Student: The target is methenyltetrahydrofolate cyclohydrolase from Alistipes sp., possibly just one domain of it: MPKSTDAEKVLRTEAIQAATQYATEVPLRTMRVAYSAFDLLEAMAKDGNPNSLSDAGVGALAIRSAVYGAYMNVLINSADLKDLILAGNLTAEAQAIFEKTKEREISITDSIFKILKSRR

The starting binder is a nanobody: QVQLQESGGGLVQPGGSLRLSCAASGLISEFYTMSWYRQAPGKERELVATTNSVSGSTQYADSVKGRFTISRDNAKNTVSLQMNSLKPEDTAVYYCNLKEKGYPDDDNYWGQGTQVTVSS

Predicted starting complex, target first:
Amino acid sequence: MPKSTDAEKVLRTEAIQAATQYATEVPLRTMRVAYSAFDLLEAMAKDGNPNSLSDAGVGALAIRSAVYGAYMNVLINSADLKDLILAGNLTAEAQAIFEKTKEREISITDSIFKILKSRR
Amino acid sequence: QVQLQESGGGLVQPGGSLRLSCAASGLISEFYTMSWYRQAPGKERELVATTNSVSGSTQYADSVKGRFTISRDNAKNTVSLQMNSLKPEDTAVYYCNLKEKGYPDDDNYWGQGTQVTVSS
Repeated sequence: MPKSTDAEKVLRTEAIQAATQYATEVPLRTMRVAYSAFDLLEAMAKDGNPNSLSDAGVGALAIRSAVYGAYMNVLINSADLKDLILAGNLTAEAQAIFEKTKEREISITDSIFKILKSRR
Repeated sequence: QVQLQESGGGLVQPGGSLRLSCAASGLISEFYTMSWYRQAPGKERELVATTNSVSGSTQYADSVKGRFTISRDNAKNTVSLQMNSLKPEDTAVYYCNLKEKGYPDDDNYWGQGTQVTVSS
């Protein structure tokens, strides 16, 4: 086989892998940014204002939705990575954010519902 | 601005141990990696060990696997490198690195380095 044809296949494979890594890292960055907003929502929930409580609750659900959708994209794209150590590192971070998001959303919304149900 | 302060370098005999420490201040994000790099005279800087702030995943250079252990303090602002079974080839300046995950880009910070010398 021509030497330039083999070199072209290697370069193309490397370019695809670099693009796949980038495509995995973009949604992971989305997970980090969305997760960081929980601190604001917890502060809003502590304010005690009824409008702040409902905004915090809706916000917590929106963060969970954004993180879950981005996590699916991390899993989809990382499955095409040949570097299994890189894929494992990316998915381990994503999974940790995913689990923390679930816990924080439930904590916020449970506390809000307790407050709202006790307002009789 | 993140600032990194390394400590723990020195002179040790072959087979000996050292523990390096790196303290970070000024962190804004909970999403970061902390790493140790080393640079021997006339050589390029190389990654030695790295850890992720969220997942806790670790990665080591092949040349140090089983001898070096990276760990994070429970306070999460300090990383240590336990170096056992030291060899003359481990002689280098060791640099602490922190890559803070941000938007739109990550920020990369370096310590000033600490000398490790393994000599009989």

Numbering runs sequentially along each chain, with no antibody scheme. Where is the site?

Tutor: On a helical surface of the target, spanning Arg29 to Ser36 and Leu84 to Lys100. None of these binders has been made or assayed, so every structure and outcome is computed.

Student: The best design so far serves as the parent sequence for each round. The first mutation is E30R, in CDR1, where glutamate rests against target Tyr35. Does it hurt or help binding?

Tutor: It is predicted to hurt badly. No reliable bound arrangement emerges. Arginine's extra length or reversed charge may be responsible.

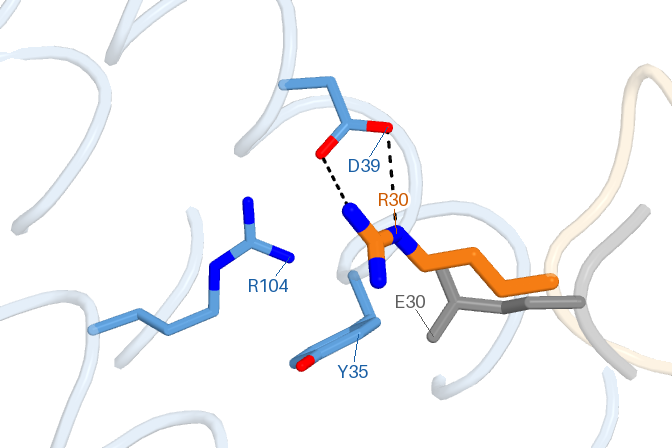
E30R near target Tyr35, Asp39 and Arg104, with the old side chain gray, the new one orange and target residues blue. These views use one predicted model apiece and draw its polar contacts as dashes; the text counts only contacts that most of the models share.

Student: Next come V54I and Y103F. In CDR2, Val54 lies against target Ala96 and Lys100; in CDR3, Tyr103 leans on target Arg29. Which way does affinity shift?

Tutor: Upward, by prediction, and both mutations enter the parent sequence. Ile54 keeps the same partners, perhaps filling the space better. Phe103 has no consistent contact, and binder Gly102 loses its backbone hydrogen bond to target Arg29. Neither mutation can take sole credit.

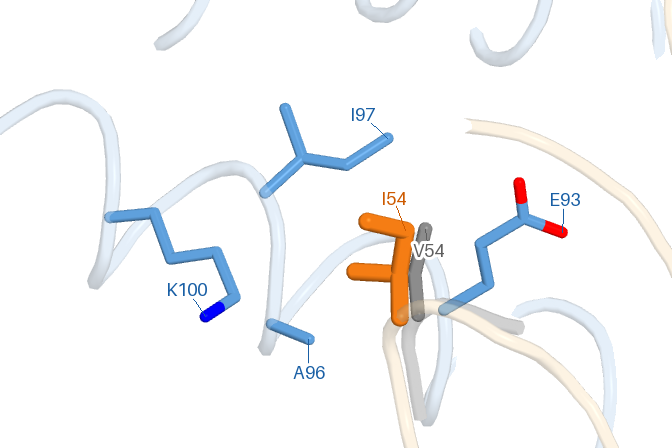
V54I beside target Glu93, Ala96, Ile97 and Lys100.

Student: Do N52H, I54L and K101R make it bind better? Asn52 hydrogen-bonds to target Glu93, Ile54 touches target Ala96 and Lys100, and Lys101 lies against target Arg32, a like charge.

Tutor: No, predicted binding is worse, so the parent stays. His52 touches target Asn89 instead of bonding to Glu93, Leu54 retains only target Lys100, and binder Glu30 leaves target Tyr35. Arg101 preserves the charge conflict. The lost contacts plausibly add up.

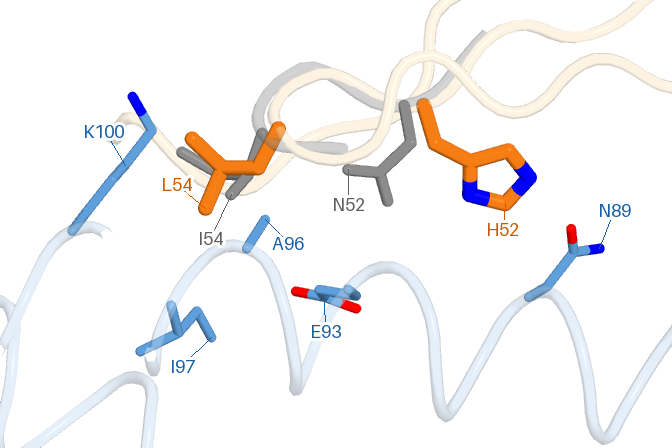
I54L and N52H among target Asn89, Glu93, Ala96, Ile97 and Lys100.

Student: Ser55, in CDR2, sits against target Ala92. Does S55T hurt or help?

Tutor: It hurts heavily in the prediction. Threonine also reaches target Glu93, but two hydrogen bonds vanish: binder Asn52 to target Glu93, and binder Gln59 to target Asn89. The added methyl may nudge the loop out of place.

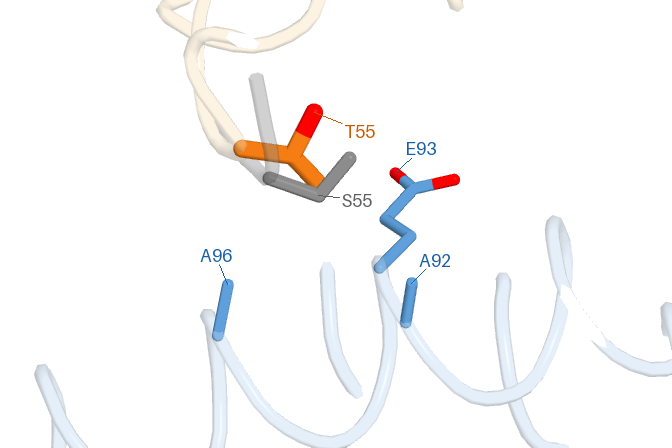
S55T beside target Ala92, Glu93 and Ala96.

Student: Gln59 hydrogen-bonds to target Asn89. Where does Q59E move affinity?

Tutor: Downward; affinity likely drops. Glutamate keeps the bond, so the contacts don't explain it. Partly burying a charge could be the cost.

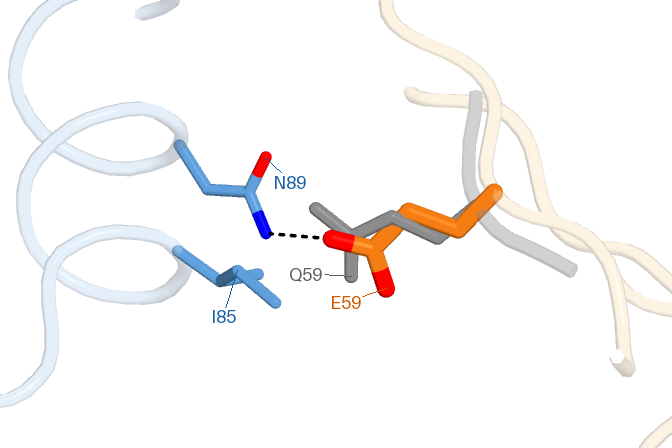
Q59E with target Ile85 and Asn89.

Student: Now G56D, K101Y and P104I. Gly56 has no regular partner, Lys101 still meets target Arg32, and Pro104 grazes target Arg29. Is binding better?

Tutor: Yes, predicted binding goes up, and all three carry forward. Tyr101 lies against target Arg32, Asp56 makes no lasting contact, and Ile104 only brushes target Arg29. Binder Gly102 regains its bond to that arginine, and Asn52 adds packing against target Glu93. Binder Gln59 loses its bond to target Asn89 but touches Gly88. Replacing a repelling charge with a ring that suits arginine is a plausible reason, though the mutations aren't separated.

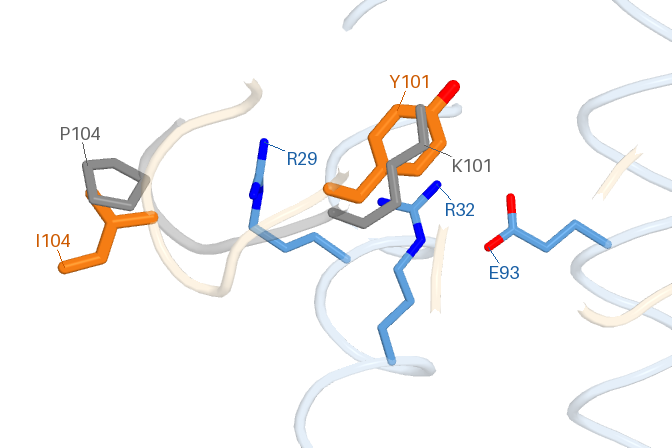
K101Y and P104I near target Arg29, Arg32 and Glu93.

Student: Thr58, in CDR2, has no stable target contact. Does T58A hurt or help?

Tutor: It is predicted to help, and joins the parent sequence. Alanine has no partner either, but binder Leu47, in the framework, now meets target Ile85, and binder Thr50 meets target Asn89. Binder Asn52 switches its hydrogen bond from target Glu93 to Asn89. The smaller residue may let this face settle differently.

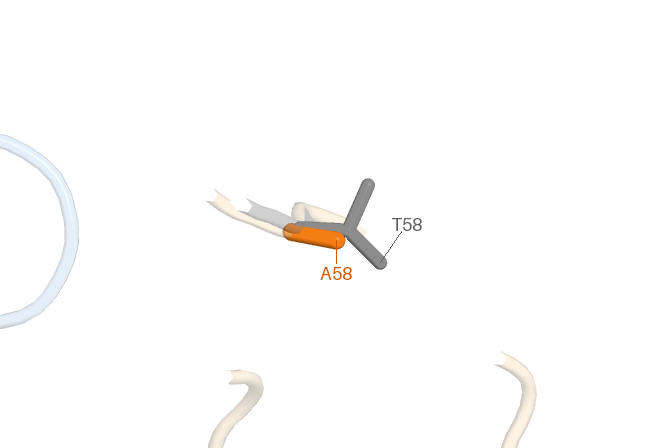
T58A, with no target residue close enough to draw.

Student: Phe31, in CDR1, nestles among target Arg32, Tyr35 and Ile97. Which way does F31H send affinity?

Tutor: Sharply downward, in the model, so Phe31 stays. Histidine touches only Arg32, and binder Asn52 loses its bond to target Asn89. A smaller, polar ring probably suits this largely hydrophobic spot poorly.

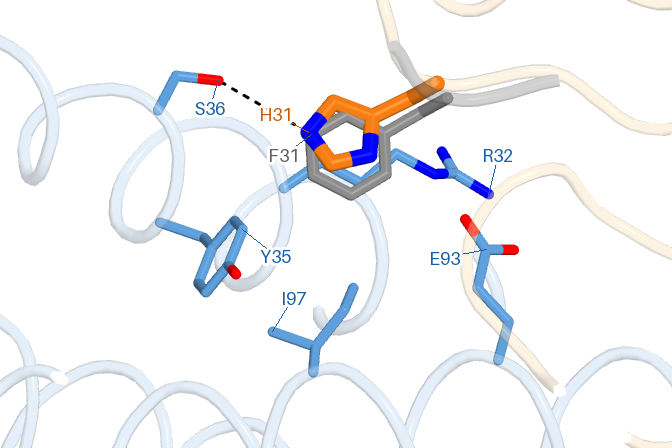
F31H among target Arg32, Tyr35, Ser36, Glu93 and Ile97.

Student: Tyr101 lies against target Arg32. Does Y101I improve binding?

Tutor: No, computed binding is far worse. Isoleucine still touches the arginine, but binder Phe103 loses a contact the parent makes with target Ser36. A flat ring probably pairs with arginine, and supports the loop, better than a branched chain.

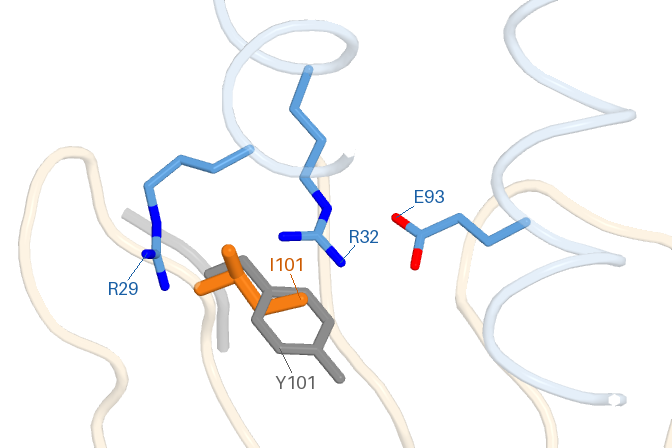
Y101I near target Arg29, Arg32 and Glu93.

Student: Do F31W, S55T and Y101F together hurt or help? Phe31 touches target Arg32, Tyr35 and Ile97, Ser55 touches target Ala92, and Tyr101 touches target Arg32.

Tutor: They are expected to hurt severely, and the model finds no dependable way to dock the binder. S55T was already costly alone, so neither aromatic swap can be judged.

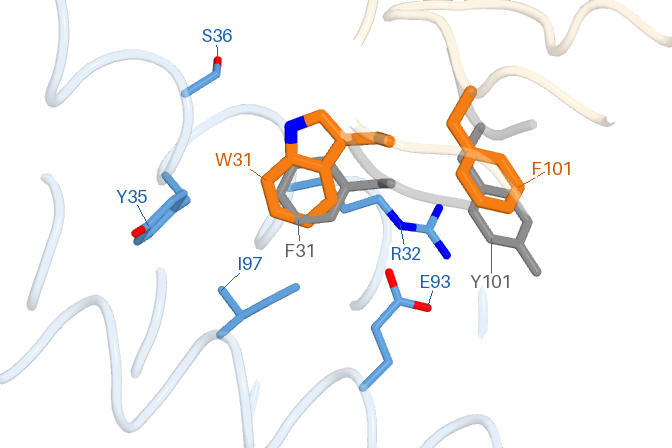
F31W and Y101F with target Arg32, Tyr35, Ser36, Glu93 and Ile97.

Student: Where does F31M take affinity, given Phe31's contacts with target Arg32, Tyr35 and Ile97?

Tutor: Steeply downward, by prediction. Methionine reaches all three, so lost contacts aren't the explanation. A flexible chain may be a poor substitute for a rigid ring.

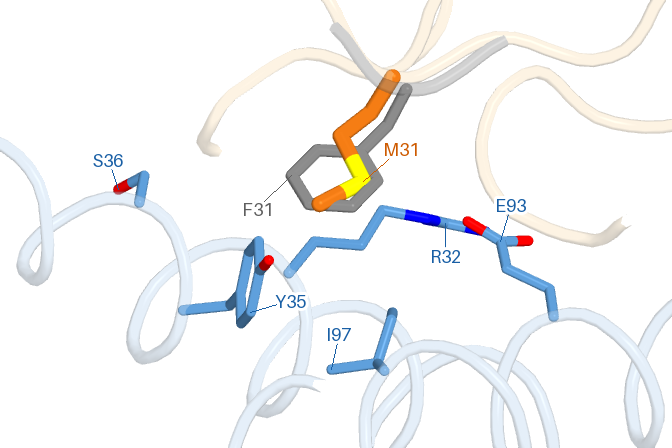
F31M among target Arg32, Tyr35, Ser36, Glu93 and Ile97.

Student: Glu30 now just skims target Tyr35 and Ser36, while Thr50 rests on target Asn89. Do E30F and T50Y give better binding?

Tutor: No, predicted binding is much worse, and the binder's placement becomes uncertain. Either large ring might crowd the interface.

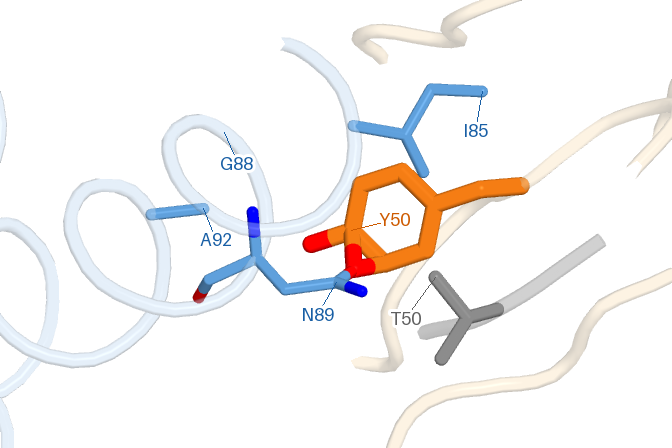
T50Y near target Ile85, Gly88, Asn89 and Ala92.

Student: F31L puts leucine where phenylalanine meets target Arg32, Tyr35 and Ile97. Does it hurt or help?

Tutor: It hurts greatly in the prediction. Leucine keeps only Arg32. Binder Ile54 picks up target Tyr35, but binder Glu30 approaches the like charge of target Asp39. Binder Gly102 and Phe103 lose their holds on target Arg29 and Ser36. Phenylalanine's shape seems to position the whole binder, which hydrophobicity alone doesn't achieve.

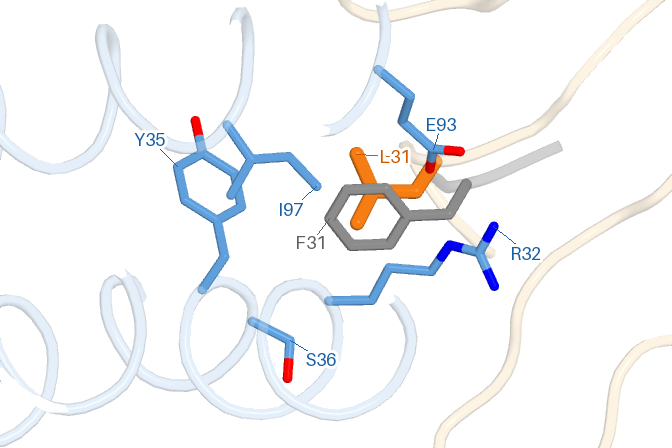
F31L among target Arg32, Tyr35, Ser36, Glu93 and Ile97.

Student: Asn52 bonds to target Asn89 and touches Glu93, and Ser55 touches target Ala92. Which way does affinity go with N52Y and S55K?

Tutor: Downward; it likely falls a long way. No convincing complex is modelled. Both replacements are bigger, and CDR2 may lie too near the helix to fit them.

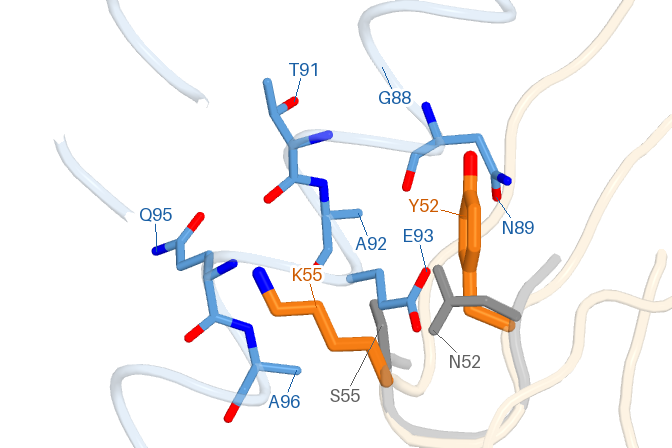
N52Y and S55K, overlaid on the parent's pose, near target Gly88, Asn89, Thr91, Ala92, Glu93, Gln95 and Ala96.

Student: Is binding better with F31K, N52L and D105V? Phe31 sits among target Arg32, Tyr35 and Ile97, Asn52 meets target Asn89 and Glu93, and Asp105 grazes target Arg29.

Tutor: No, it is predicted to be far worse, with no trustworthy binding geometry. Trading the ring for a positive charge beside target Arg32 is my suspect, but it isn't isolated.

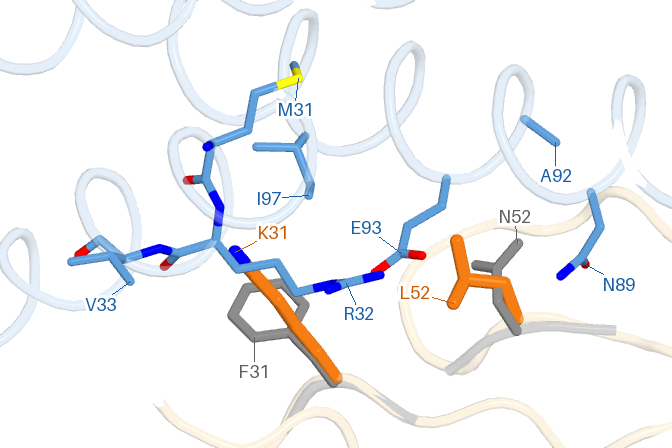
F31K and N52L, overlaid on the parent's pose, near target Met31, Arg32, Val33, Asn89, Ala92, Glu93 and Ile97.

Student: Do E30W and N52V hurt or help? Glu30 lightly touches target Tyr35 and Ser36, and Asn52 bonds to target Asn89 beside Glu93.

Tutor: The pair is predicted to hurt badly, leaving the binder without a well-defined position. Tryptophan's bulk or the loss of asparagine's hydrogen bond could be responsible.

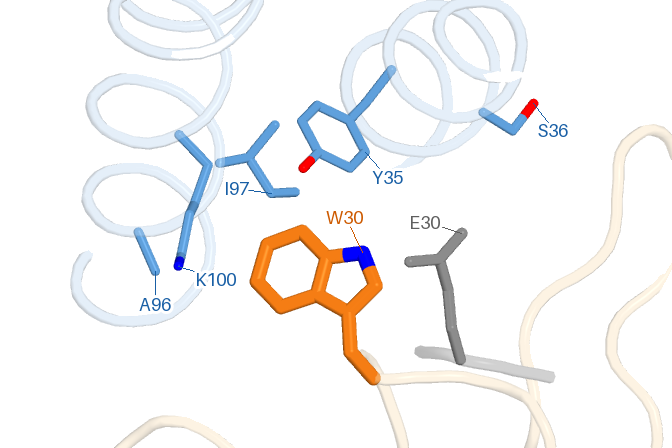
E30W near target Tyr35, Ser36, Ala96, Ile97 and Lys100.

Student: In CDR3, Ile104 and Asp105 brush target Arg29, and Asp107 has no regular partner. How do I104L, D105G and D107K shift affinity?

Tutor: Downward; it likely drops, and the parent stays. None of the new residues holds a contact. Binder Phe103 leaves target Ser36, and binder Glu30 nears target Asp39. A looser, less acidic loop may suit these target arginines less well.

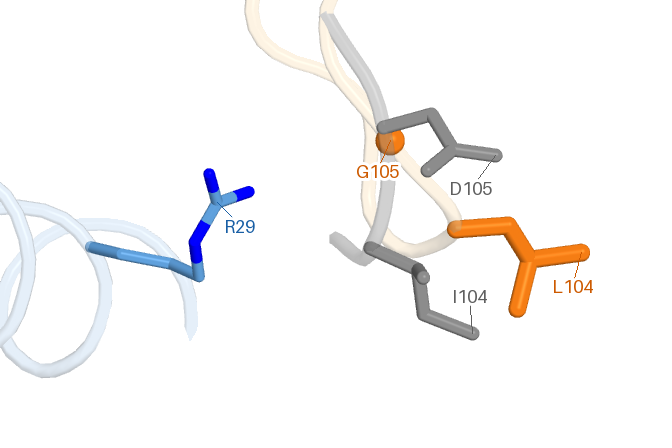
I104L and D105G near target Arg29.

Student: Does N52V alone improve binding, replacing the asparagine that bonds to target Asn89 and touches Glu93?

Tutor: No, predicted binding stays about the same, so Asn52 remains. Valine touches both residues, while binder Thr50 gains a hydrogen bond to target Asn89, perhaps compensating. That points to E30W as the problem in the earlier pair.

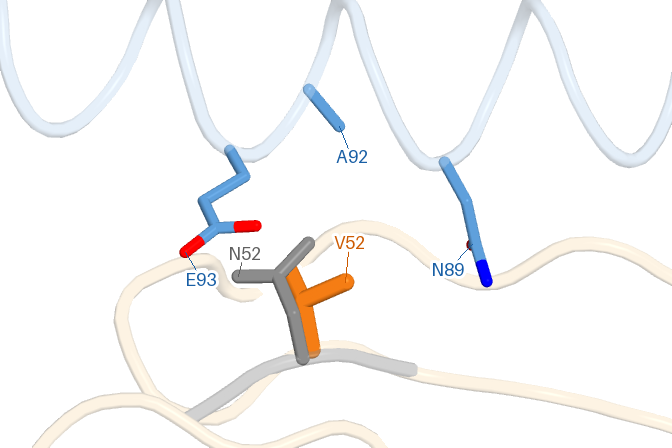
N52V beside target Asn89, Ala92 and Glu93.

Student: Asp106, in CDR3, forms a salt bridge with target Arg29. Does D106P hurt or help?

Tutor: It is expected to hurt. Proline makes no lasting contact, binder Gly102 loses its bond to target Arg29, and binder Phe103 leaves target Ser36. Both the missing charge and the constrained backbone probably contribute.

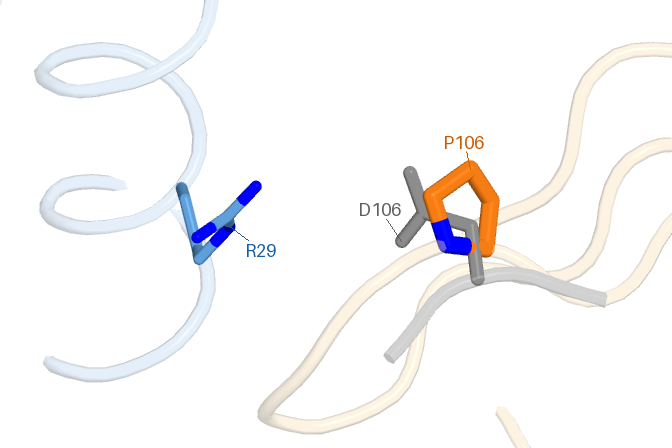
D106P near target Arg29.

Student: Which design is best overall?

Tutor: The one carrying V54I, G56D, T58A, K101Y, Y103F and P104I. It has a confidently modelled interface and is predicted to bind far better than the start: QVQLQESGGGLVQPGGSLRLSCAASGLISEFYTMSWYRQAPGKERELVATTNSISDSAQYADSVKGRFTISRDNAKNTVSLQMNSLKPEDTAVYYCNLKEYGFIDDDNYWGQGTQVTVSS

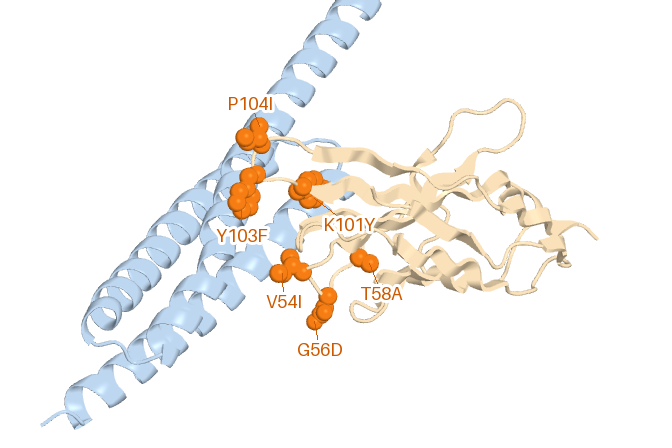
The final complex, with the target pale blue, the binder pale orange and side chains that differ from the start as orange spheres.

Student: So what does this target want from a binder?

Tutor: The predictions favor Phe31 against target Arg32, Tyr35 and Ile97, and Tyr101's ring on target Arg32. Target Arg29 takes a salt bridge from binder Asp106 and a backbone hydrogen bond from Gly102, while binder Phe103 covers target Val33 and Ser36.

On the other helix, they favor compact asparagine or valine at binder position 52, small Ser55 against target Ala92, and hydrophobic Ile54 against target Glu93, Ala96 and Lys100. Binder Thr33, Thr50, Asn52 and neutral Gln59 surround target Asn89, and binder Leu47 meets target Ile85. Binder position 58 does better as alanine, despite making no contact.

They argue against replacing binder Phe31, enlarging positions 30 or 55, putting isoleucine at 101 or glutamate at 59, and exchanging Asp106 for proline. Large rings at 50 or 52, a positive charge at 101 and a less acidic CDR3 also look unfavorable, though those appear only in combined changes.